# An antibody Fv against a high-potential iron-sulfur protein

The target was the high-potential iron-sulfur protein of Rhodoferax fermentans, a small electron carrier. All structures and binding effects described here were computed, and none was tested by experiment.

Target sequence: AAPLVAETDANAKSLGYVADTTKADKTKYPKHTKDQSCSTCALYQGKTAPQGACPLFAGKEVVAKGWCSAWAKKA

Starting Fv: VH: QVQLVQSGAEVKKPGSSVKVSCKASGGSSSYSFTHWVRQAPGQGLEWIGRIFAHVDLINYNQKFKGRATITADKSTSTAYMELSSLRSEDTAVYYCARMDYYNDYYDSYWGQGTLVTVSS VL: QIQLTQSPSSLSASVGDRVTITCSASSSSYYLYWYQQKPGKAPKAWIYYTKTLASGVPSRFSGSGSGTDYTLTISSLQPEDFATYYCQQESDTGATFGGGTKVEIK

Structure prediction before any mutation:
């Protein structure tokens, strides 16, 4: 399996990635809500799995309960 | 339908710079990368870099780091790639490509290519 | 940076033949793509995520592999399949292309 994104990775810092959406920095990202997570994001490739691919973190996987500032609602 | 239109062919002298533009029409996506790829005559594809413009996430092929600069202007839906200190081996067709990762579907859209010729 | 080695660099086959081309990565890859390019044209995405066919790609094409070894197979070669095929891998810092495989119809 691909390695998980570390919150300390450069891309993760730039996007405010957290492995648990409830820990998102709401001061820096005031539009965040707890309903936003990788599992509800249009870019998430893991379907119902607890972790999966995301094109913003190619070669690694994100946690389905995680979040980043590029979160996009599914259509 | 998304279309990518690139700036026209350029002839450049060694040591100069070139800036190629790539304008999207027919739709903009917050959820796509714009990639730059080149192909020297008779050769294969070579990745230069990419930008995810809505959060300014940029990655470069290490070979081009220091010479290539990728930018985007979101107000005009235009991405740019500038290559400095040109040499004859930089002669190539330069492509932009937009990769859309939306709703479990992968689409790509490629510009028509821009021939850059570096000669003295 | 992951290096991709495609094999063969070129091949010649008859209509109806089964064609297999390979892409070997210098270390494990997780995002592996295939592109088709015809002379004078921009590349087209052909297979993404190792095995998923892009829109409009005929079902005679398939992709497989994991870790370091990947293949693209054409089960019954057709005249319109004359092209060069490239594999591409992505990582968190960038991407690389293989050297390409030129498929010629006898």
């Amino acid at each position: 399996a691909a390695p998980l994104v570390a919150e300390t990775d450069a891309n993760a810092k730039s996007l405010g990635y957290v492995a648990d959406t409830t820990k998102a920095d709401k001061t820096k990202y005031p539009k965040h809500t707890k309903d936003q997570s990788c599992s509800t994001c249009a870019l998430y490739q893991g379907k119902t799995a607890p972790q999966g691919a995301c094109p913003l973190f190619a070669g690694k996987e994100v946690v389905a309960k995680g979040w980043c500032s590029a979160w996009a609602k599914k259509a | 339908q998304v279309q990518l239109v690139q700036s026209g062919a350029e002839v450049k002298k060694p040591g100069s710079s070139v800036k190629v533009s790539c304008k999207a029409s027919g739709g903009s996506s917050s959820y796509s990368f714009t990639h730059w790829v080149r192909q020297a005559p008779g050769q294969g594809l070579e990745w230069i870099g990419r930008i995810f413009a809505h959060v300014d996430l940029i990655n470069y092929n290490q070979k081009f780091k220091g010479r290539a600069t990728i930018t985007a202007d979101k107000s005009t839906s235009t991405a740019y790639m500038e290559l400095s200190s040109l040499r004859s081996e930089d002669t190539a067709v330069y492509y932009c490509a937009r990769m859309d990762y939306y709703n479990d579907y992968y689409d790509s859209y490629w510009g028509q290519g821009t021939l850059v010729t570096v000669s003295s | 940076q992951i290096q991709l080695t495609q094999s063969p660099s070129s091949l010649s086959a008859s209509v109806g033949d089964r064609v297999t081309i390979t892409c070997s990565a210098s270390s494990s890859s997780y995002y592996l793509y295939w592109y088709q390019q015809k002379p004078g044209k921009a590349p087209k995405a052909w297979i993404y995520y190792t095995k998923t066919l892009a829109s409009g790609v005929p079902s005679r094409f398939s992709g497989s592999g994991s870790g370091t070894d990947y293949t693209l197979t054409i089960s019954s070669l057709q005249p319109e399949d004359f092209a060069t095929y490239y594999c591409q891998q992505e990582s968190d810092t960038g991407a690389t292309f293989g050297g390409g495989t030129k498929v010629e119809i006898k």

Numbering runs sequentially along each chain. Antibody residues carry the prefix VH or VL, and unprefixed residues belong to the target.

The site consisted mostly of loops, including the largely nonpolar stretch from A53 to G59, the neighboring K60, L43 and Q45, and the segment from S69 to A72. Helical residues such as N11 and L15 also formed part of it. Each variant was compared with its parent, the best design up to that point.

## VH F52R and VH Y102N

With VH F52R and VH Y102N, predicted binding deteriorated sharply. In the parent, VH F52 lay against L56 and VH Y102 against A42. The variant could not be placed reliably on the target. Replacing aromatic rings with polar groups probably removed useful nonpolar contact, but neither mutation could be blamed individually.

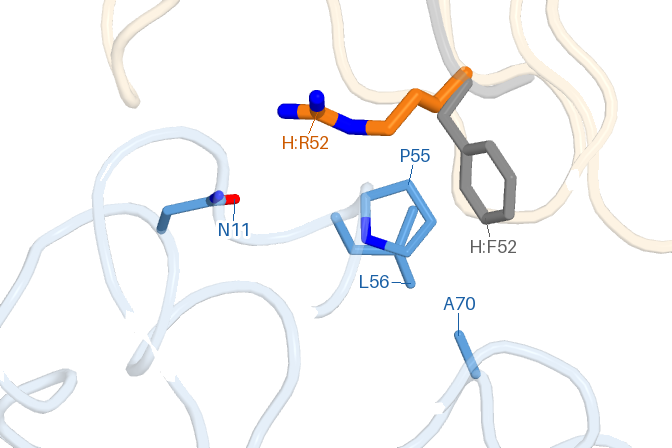
VH F52R near N11, P55, L56 and A70, with the old side chain gray, the new one orange and target residues blue. Here and below, any dashes link polar atoms that lie close in one sampled model; the text counts only contacts that most of the models share.

## VL Y30N

For the VL Y30N variant, modeled binding was about the same. The tyrosine had touched A1, A2, P3 and G59, whereas asparagine reached only A1. Either those contacts mattered little or new ones compensated, among them a hydrogen bond from VH R50 to the P55 backbone. The parent was retained.

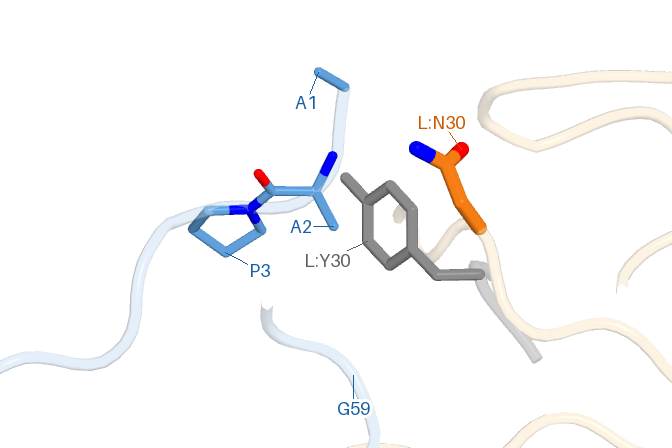
VL Y30N beside A1, A2, P3 and G59.

## VH F33Y

The predicted affinity of VH F33Y was roughly equal to the parent's. With its added hydroxyl, the ring kept L56 but lost P55. Elsewhere, VH Y31 gained contacts with A42 and K73, while VL D92 lost its backbone hydrogen bond with A58. These changes may have canceled out, and the mutation was not kept.

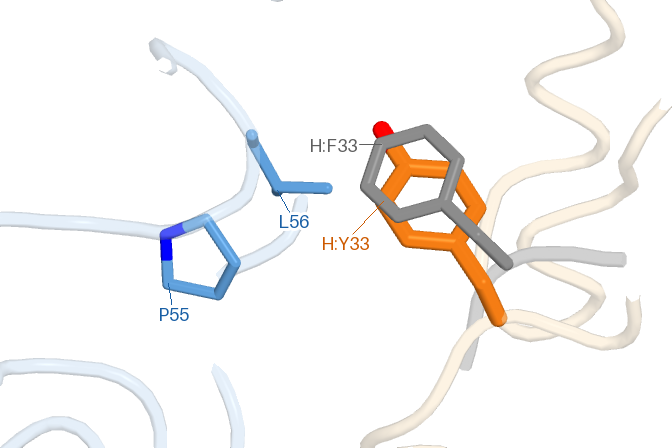
VH F33Y beside P55 and L56.

## VH N103F

VH N103F produced a loss in computed binding and was discarded. The asparagine had only grazed A42 and K74, and phenylalanine made a backbone hydrogen bond to Q45 without finding a surface for its ring. VH F33 lost P55, and the backbone bond between VL D92 and A58 disappeared. The same losses had been tolerated in VH F33Y, so they did not fully explain the result.

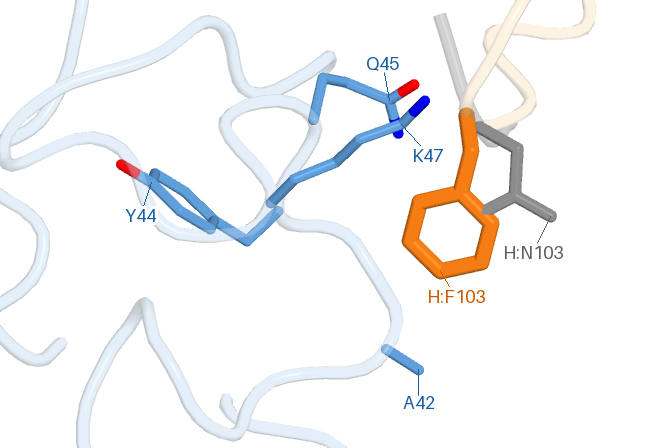
VH N103F near A42, Y44, Q45 and K47, with the parent superimposed on the variant's pose.

## VL S91G

In the modeled complex, VL S91G bound about as favorably as the parent. Serine had merely brushed A58, and glycine brushed A58 and G59, so the deleted side chain apparently contributed little. New contacts from VH R50 and VH Y101 brought no clear net benefit, and serine stayed.

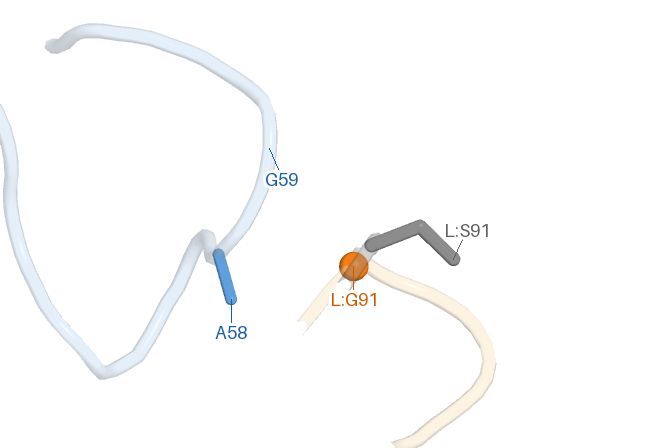
VL S91G beside A58 and G59.

## VL Y31W

VL Y31W gave a far better predicted binder and became the parent. Tyrosine had rested on A53 and A58 and hydrogen-bonded to the C54 backbone. Tryptophan gave up that bond and lay across C54, P55 and A58, suggesting that this stretch suited a nonpolar surface better than a hydroxyl, which is costly to strip of water. A new hydrogen bond from VH N59 to N11 and contact between VL D92 and F57 may also have helped.

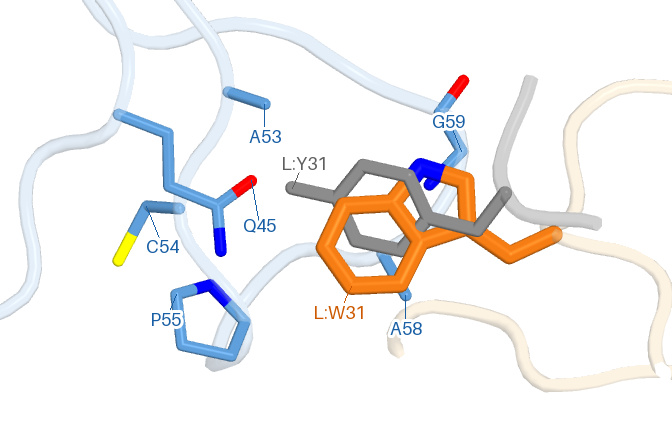
VL Y31W with Q45, A53, C54, P55, A58 and G59.

## VH Y31M

With VH Y31M, predicted binding improved. Tyrosine at this CDR-H1 position had contacted A72, and methionine kept that contact while also reaching L43. Its flexible, nonpolar side chain probably fitted these aliphatic residues better than a rigid ring did. The mutation was carried forward alongside VL Y31W.

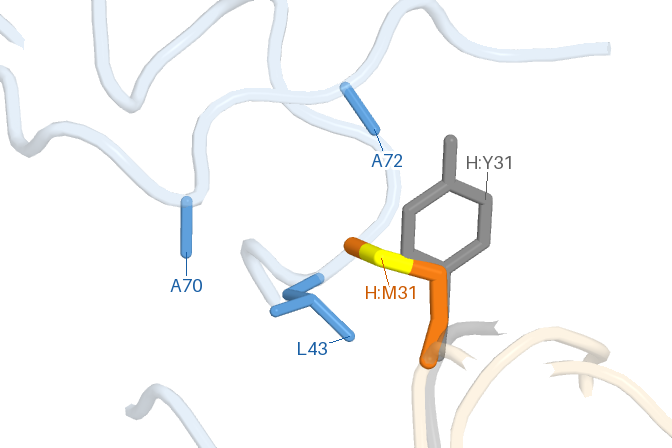
VH Y31M with L43, A70 and A72.

## VH H54R and VL S91D

For the variant combining VH H54R and VL S91D, the modeled interface was weaker. VH H54 had leaned on A70, whereas arginine hydrogen-bonded to the A70 and W71 backbones and touched A72. VL D91, like the serine, scarcely met A58. A salt bridge formed between VH D104 and K47, but VH L57 lost L15, VH N59 lost N11 and VL W31 lost C54. Neither mutation was kept.

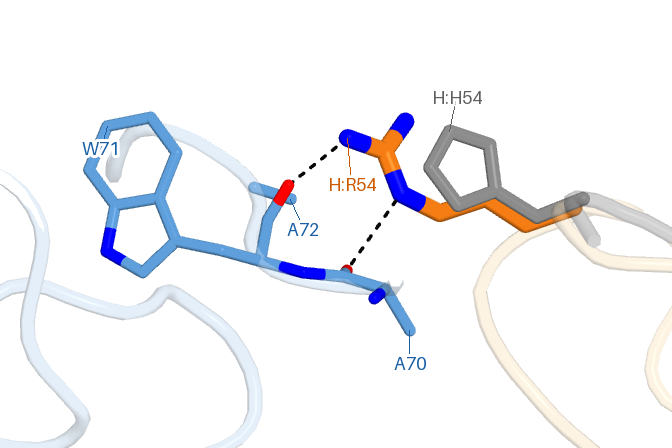
VH H54R with A70, W71 and A72.

## VH H54R and VL G94S

The expected affinity with VH H54R and VL G94S was close to that of the parent, which was retained. Arginine made the same backbone bonds and touched A70 and A72, while neither residue at VL 94 engaged the target steadily. The K47 salt bridge and the losses at L15, N11 and C54 recurred. The comparison pointed to VL S91D as the likelier liability in the preceding variant, perhaps because it placed an unpaired charge near A58.

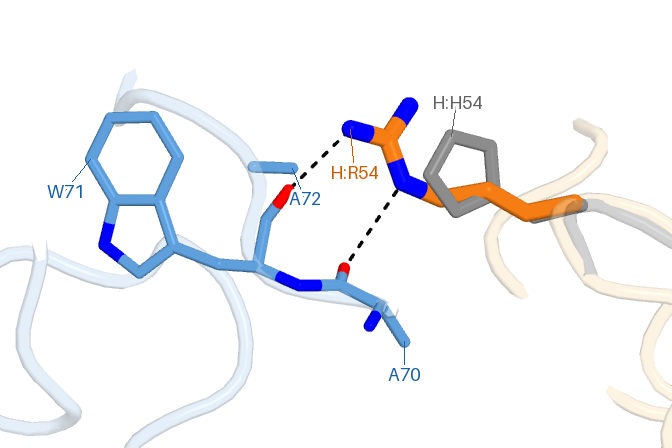
VH H54R in the variant carrying VL G94S, with A70, W71 and A72.

## VH F52Y

VH F52Y registered a loss in predicted binding and was dropped. Tyrosine preserved the phenylalanine's contact with L56 and added L43. Despite some other gains, VH M31 lost A72, VH H54 lost A70 and VH V55 lost L15. Accommodating a hydroxyl among nonpolar residues may have disturbed the surrounding fit.

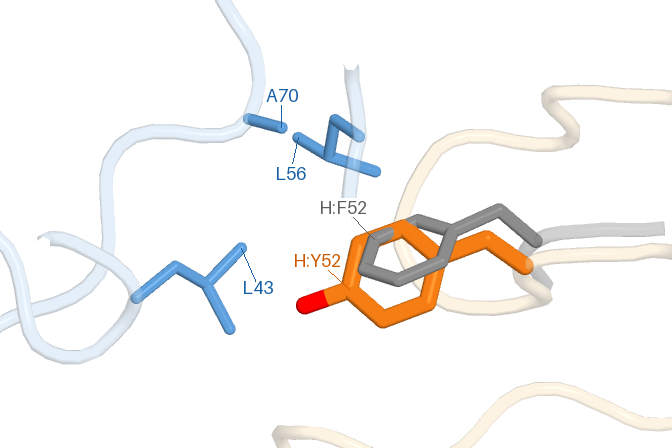
VH F52Y with L43, L56 and A70.

## VL W31L

In the computed complex, VL W31L bound about as favorably as the parent. Tryptophan had covered C54, P55 and A58, whereas leucine retained only A58. The earlier gain at this position may therefore have owed more to nonpolar character than to ring size, although a new salt bridge between VH D104 and K47 could have compensated here. Tryptophan stayed.

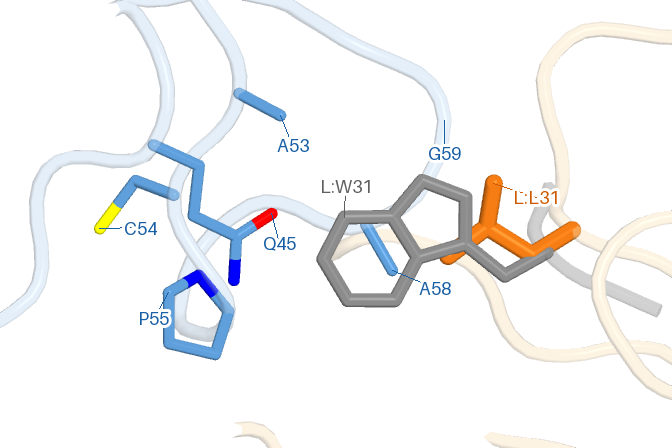
VL W31L with Q45, A53, C54, P55, A58 and G59.

## VL D92M

VL D92M gave a worse predicted binder and was set aside. Aspartate had formed a salt bridge with K60 while sitting near the like-charged D9. Methionine removed both charge interactions, touched D9, and kept the contacts with F57 and K60 and the backbone bonds to N11 and A58. The missing salt bridge may have mattered, as may changes in CDR-H2, where VH V55 and VH L57 left L15 and VH N59 lost its bond to N11.

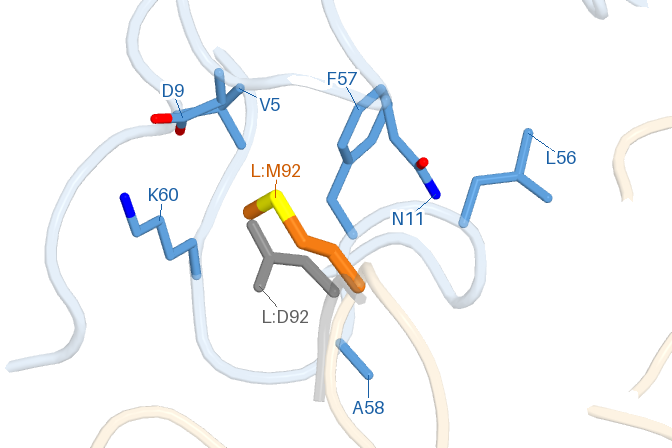
VL D92M with D9, N11, F57, A58 and K60.

## VH M31I and VL W31F

With VH M31I and VL W31F, modeled binding deteriorated greatly. Isoleucine kept A72 but exchanged L43 for A42. Phenylalanine kept C54 and P55 and added Q45 and A53, but lost A58. The Fv shifted on the target, and VH F52 came away from L56. This displacement plausibly caused the decline, though it could not be assigned to either mutation alone. Both were discarded.

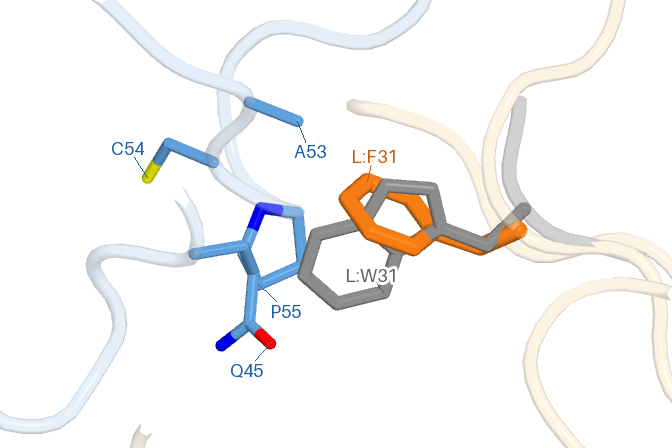
VL W31F near Q45, A53, C54 and P55, with the parent superimposed on the variant's pose.

## VH Y101L

For VH Y101L, the interface was predicted to bind much as before. Leucine preserved the tyrosine's contact with P55 and added a backbone hydrogen bond to Q45, suggesting that covering the proline did not require an aromatic ring. The parent was retained.

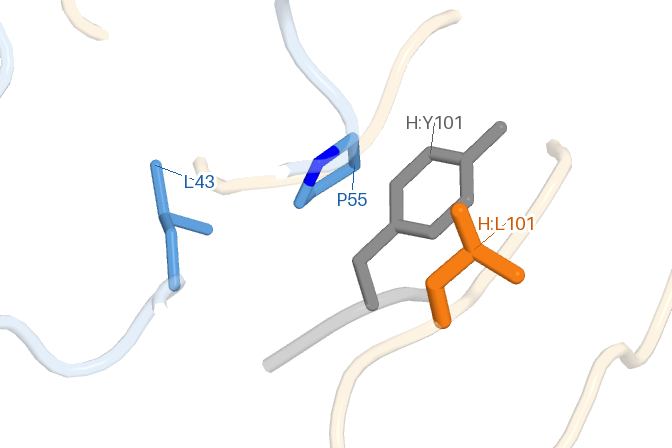
VH Y101L beside L43 and P55.

## VH L57Y and VL D92I

The predicted affinity with VH L57Y and VL D92I was slightly better than the parent's, and both were adopted. VH L57 had touched N11 and L15, and tyrosine kept L15 while hydrogen-bonding to N11, a reasonable match for this mixed polar and nonpolar surface. VL I92 retained F57 and the backbone bond with A58. It shed the like-charge pairing with D9, but also the K60 salt bridge and the backbone bond to N11, while VL S29 came against K60. The small gain could not be apportioned between the mutations.

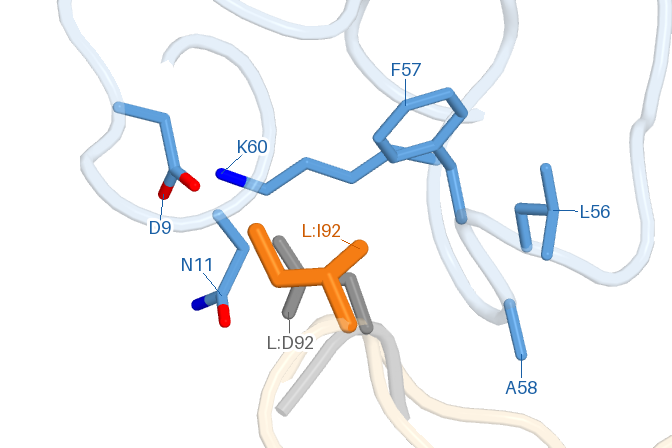
VL D92I with D9, N11, L56, F57, A58 and K60.

## The resulting design

The best design carried VH Y31M, VH L57Y, VL Y31W and VL D92I. It was predicted to bind far better than the starting Fv, and its interface was modeled with confidence.

Final Fv: VH: QVQLVQSGAEVKKPGSSVKVSCKASGGSSSMSFTHWVRQAPGQGLEWIGRIFAHVDYINYNQKFKGRATITADKSTSTAYMELSSLRSEDTAVYYCARMDYYNDYYDSYWGQGTLVTVSS VL: QIQLTQSPSSLSASVGDRVTITCSASSSSYWLYWYQQKPGKAPKAWIYYTKTLASGVPSRFSGSGSGTDYTLTISSLQPEDFATYYCQQESITGATFGGGTKVEIK

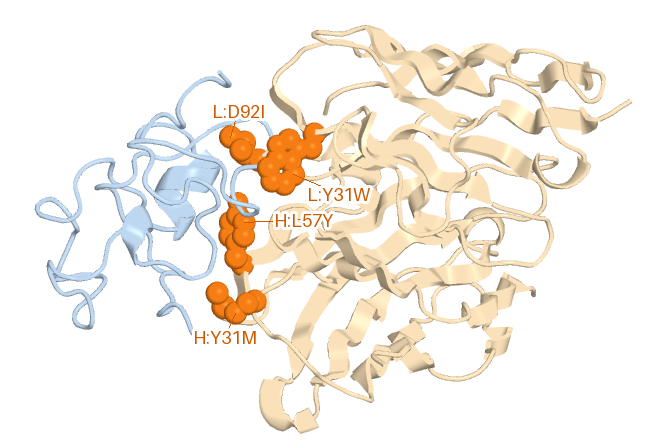
The final complex, with the target pale blue, the Fv pale orange and the mutated side chains as orange spheres.

## What the target asked of a binder

The predictions favored nonpolar coverage of the loop from P55 to A58. At VL 31, the site of the largest gain, tryptophan or leucine served against A58. Tyrosine or leucine at VH 101 covered P55. L56 was met by phenylalanine or tyrosine at VH 33 and by phenylalanine at VH 52, while methionine at VH 31 spanned L43 and A72.

Around this core, the favored design offered hydrogen bonds to N11 from VH Y57 and VH N59 and paired the backbone of VL 92 with that of A58. Aspartate at VL 92 fared better than methionine, and isoleucine was supported only in company with VH L57Y.

The models argued against a hydroxyl at VH 52, phenylalanine at VH 103 and probably a negative charge at VL 91. They strongly disfavored VH F52R with VH Y102N, and VH M31I with VL W31F. Extra hydrogen bonds and salt bridges did not reliably improve predicted binding, and the clearest gains came from fitting nonpolar side chains to the target's nonpolar loops.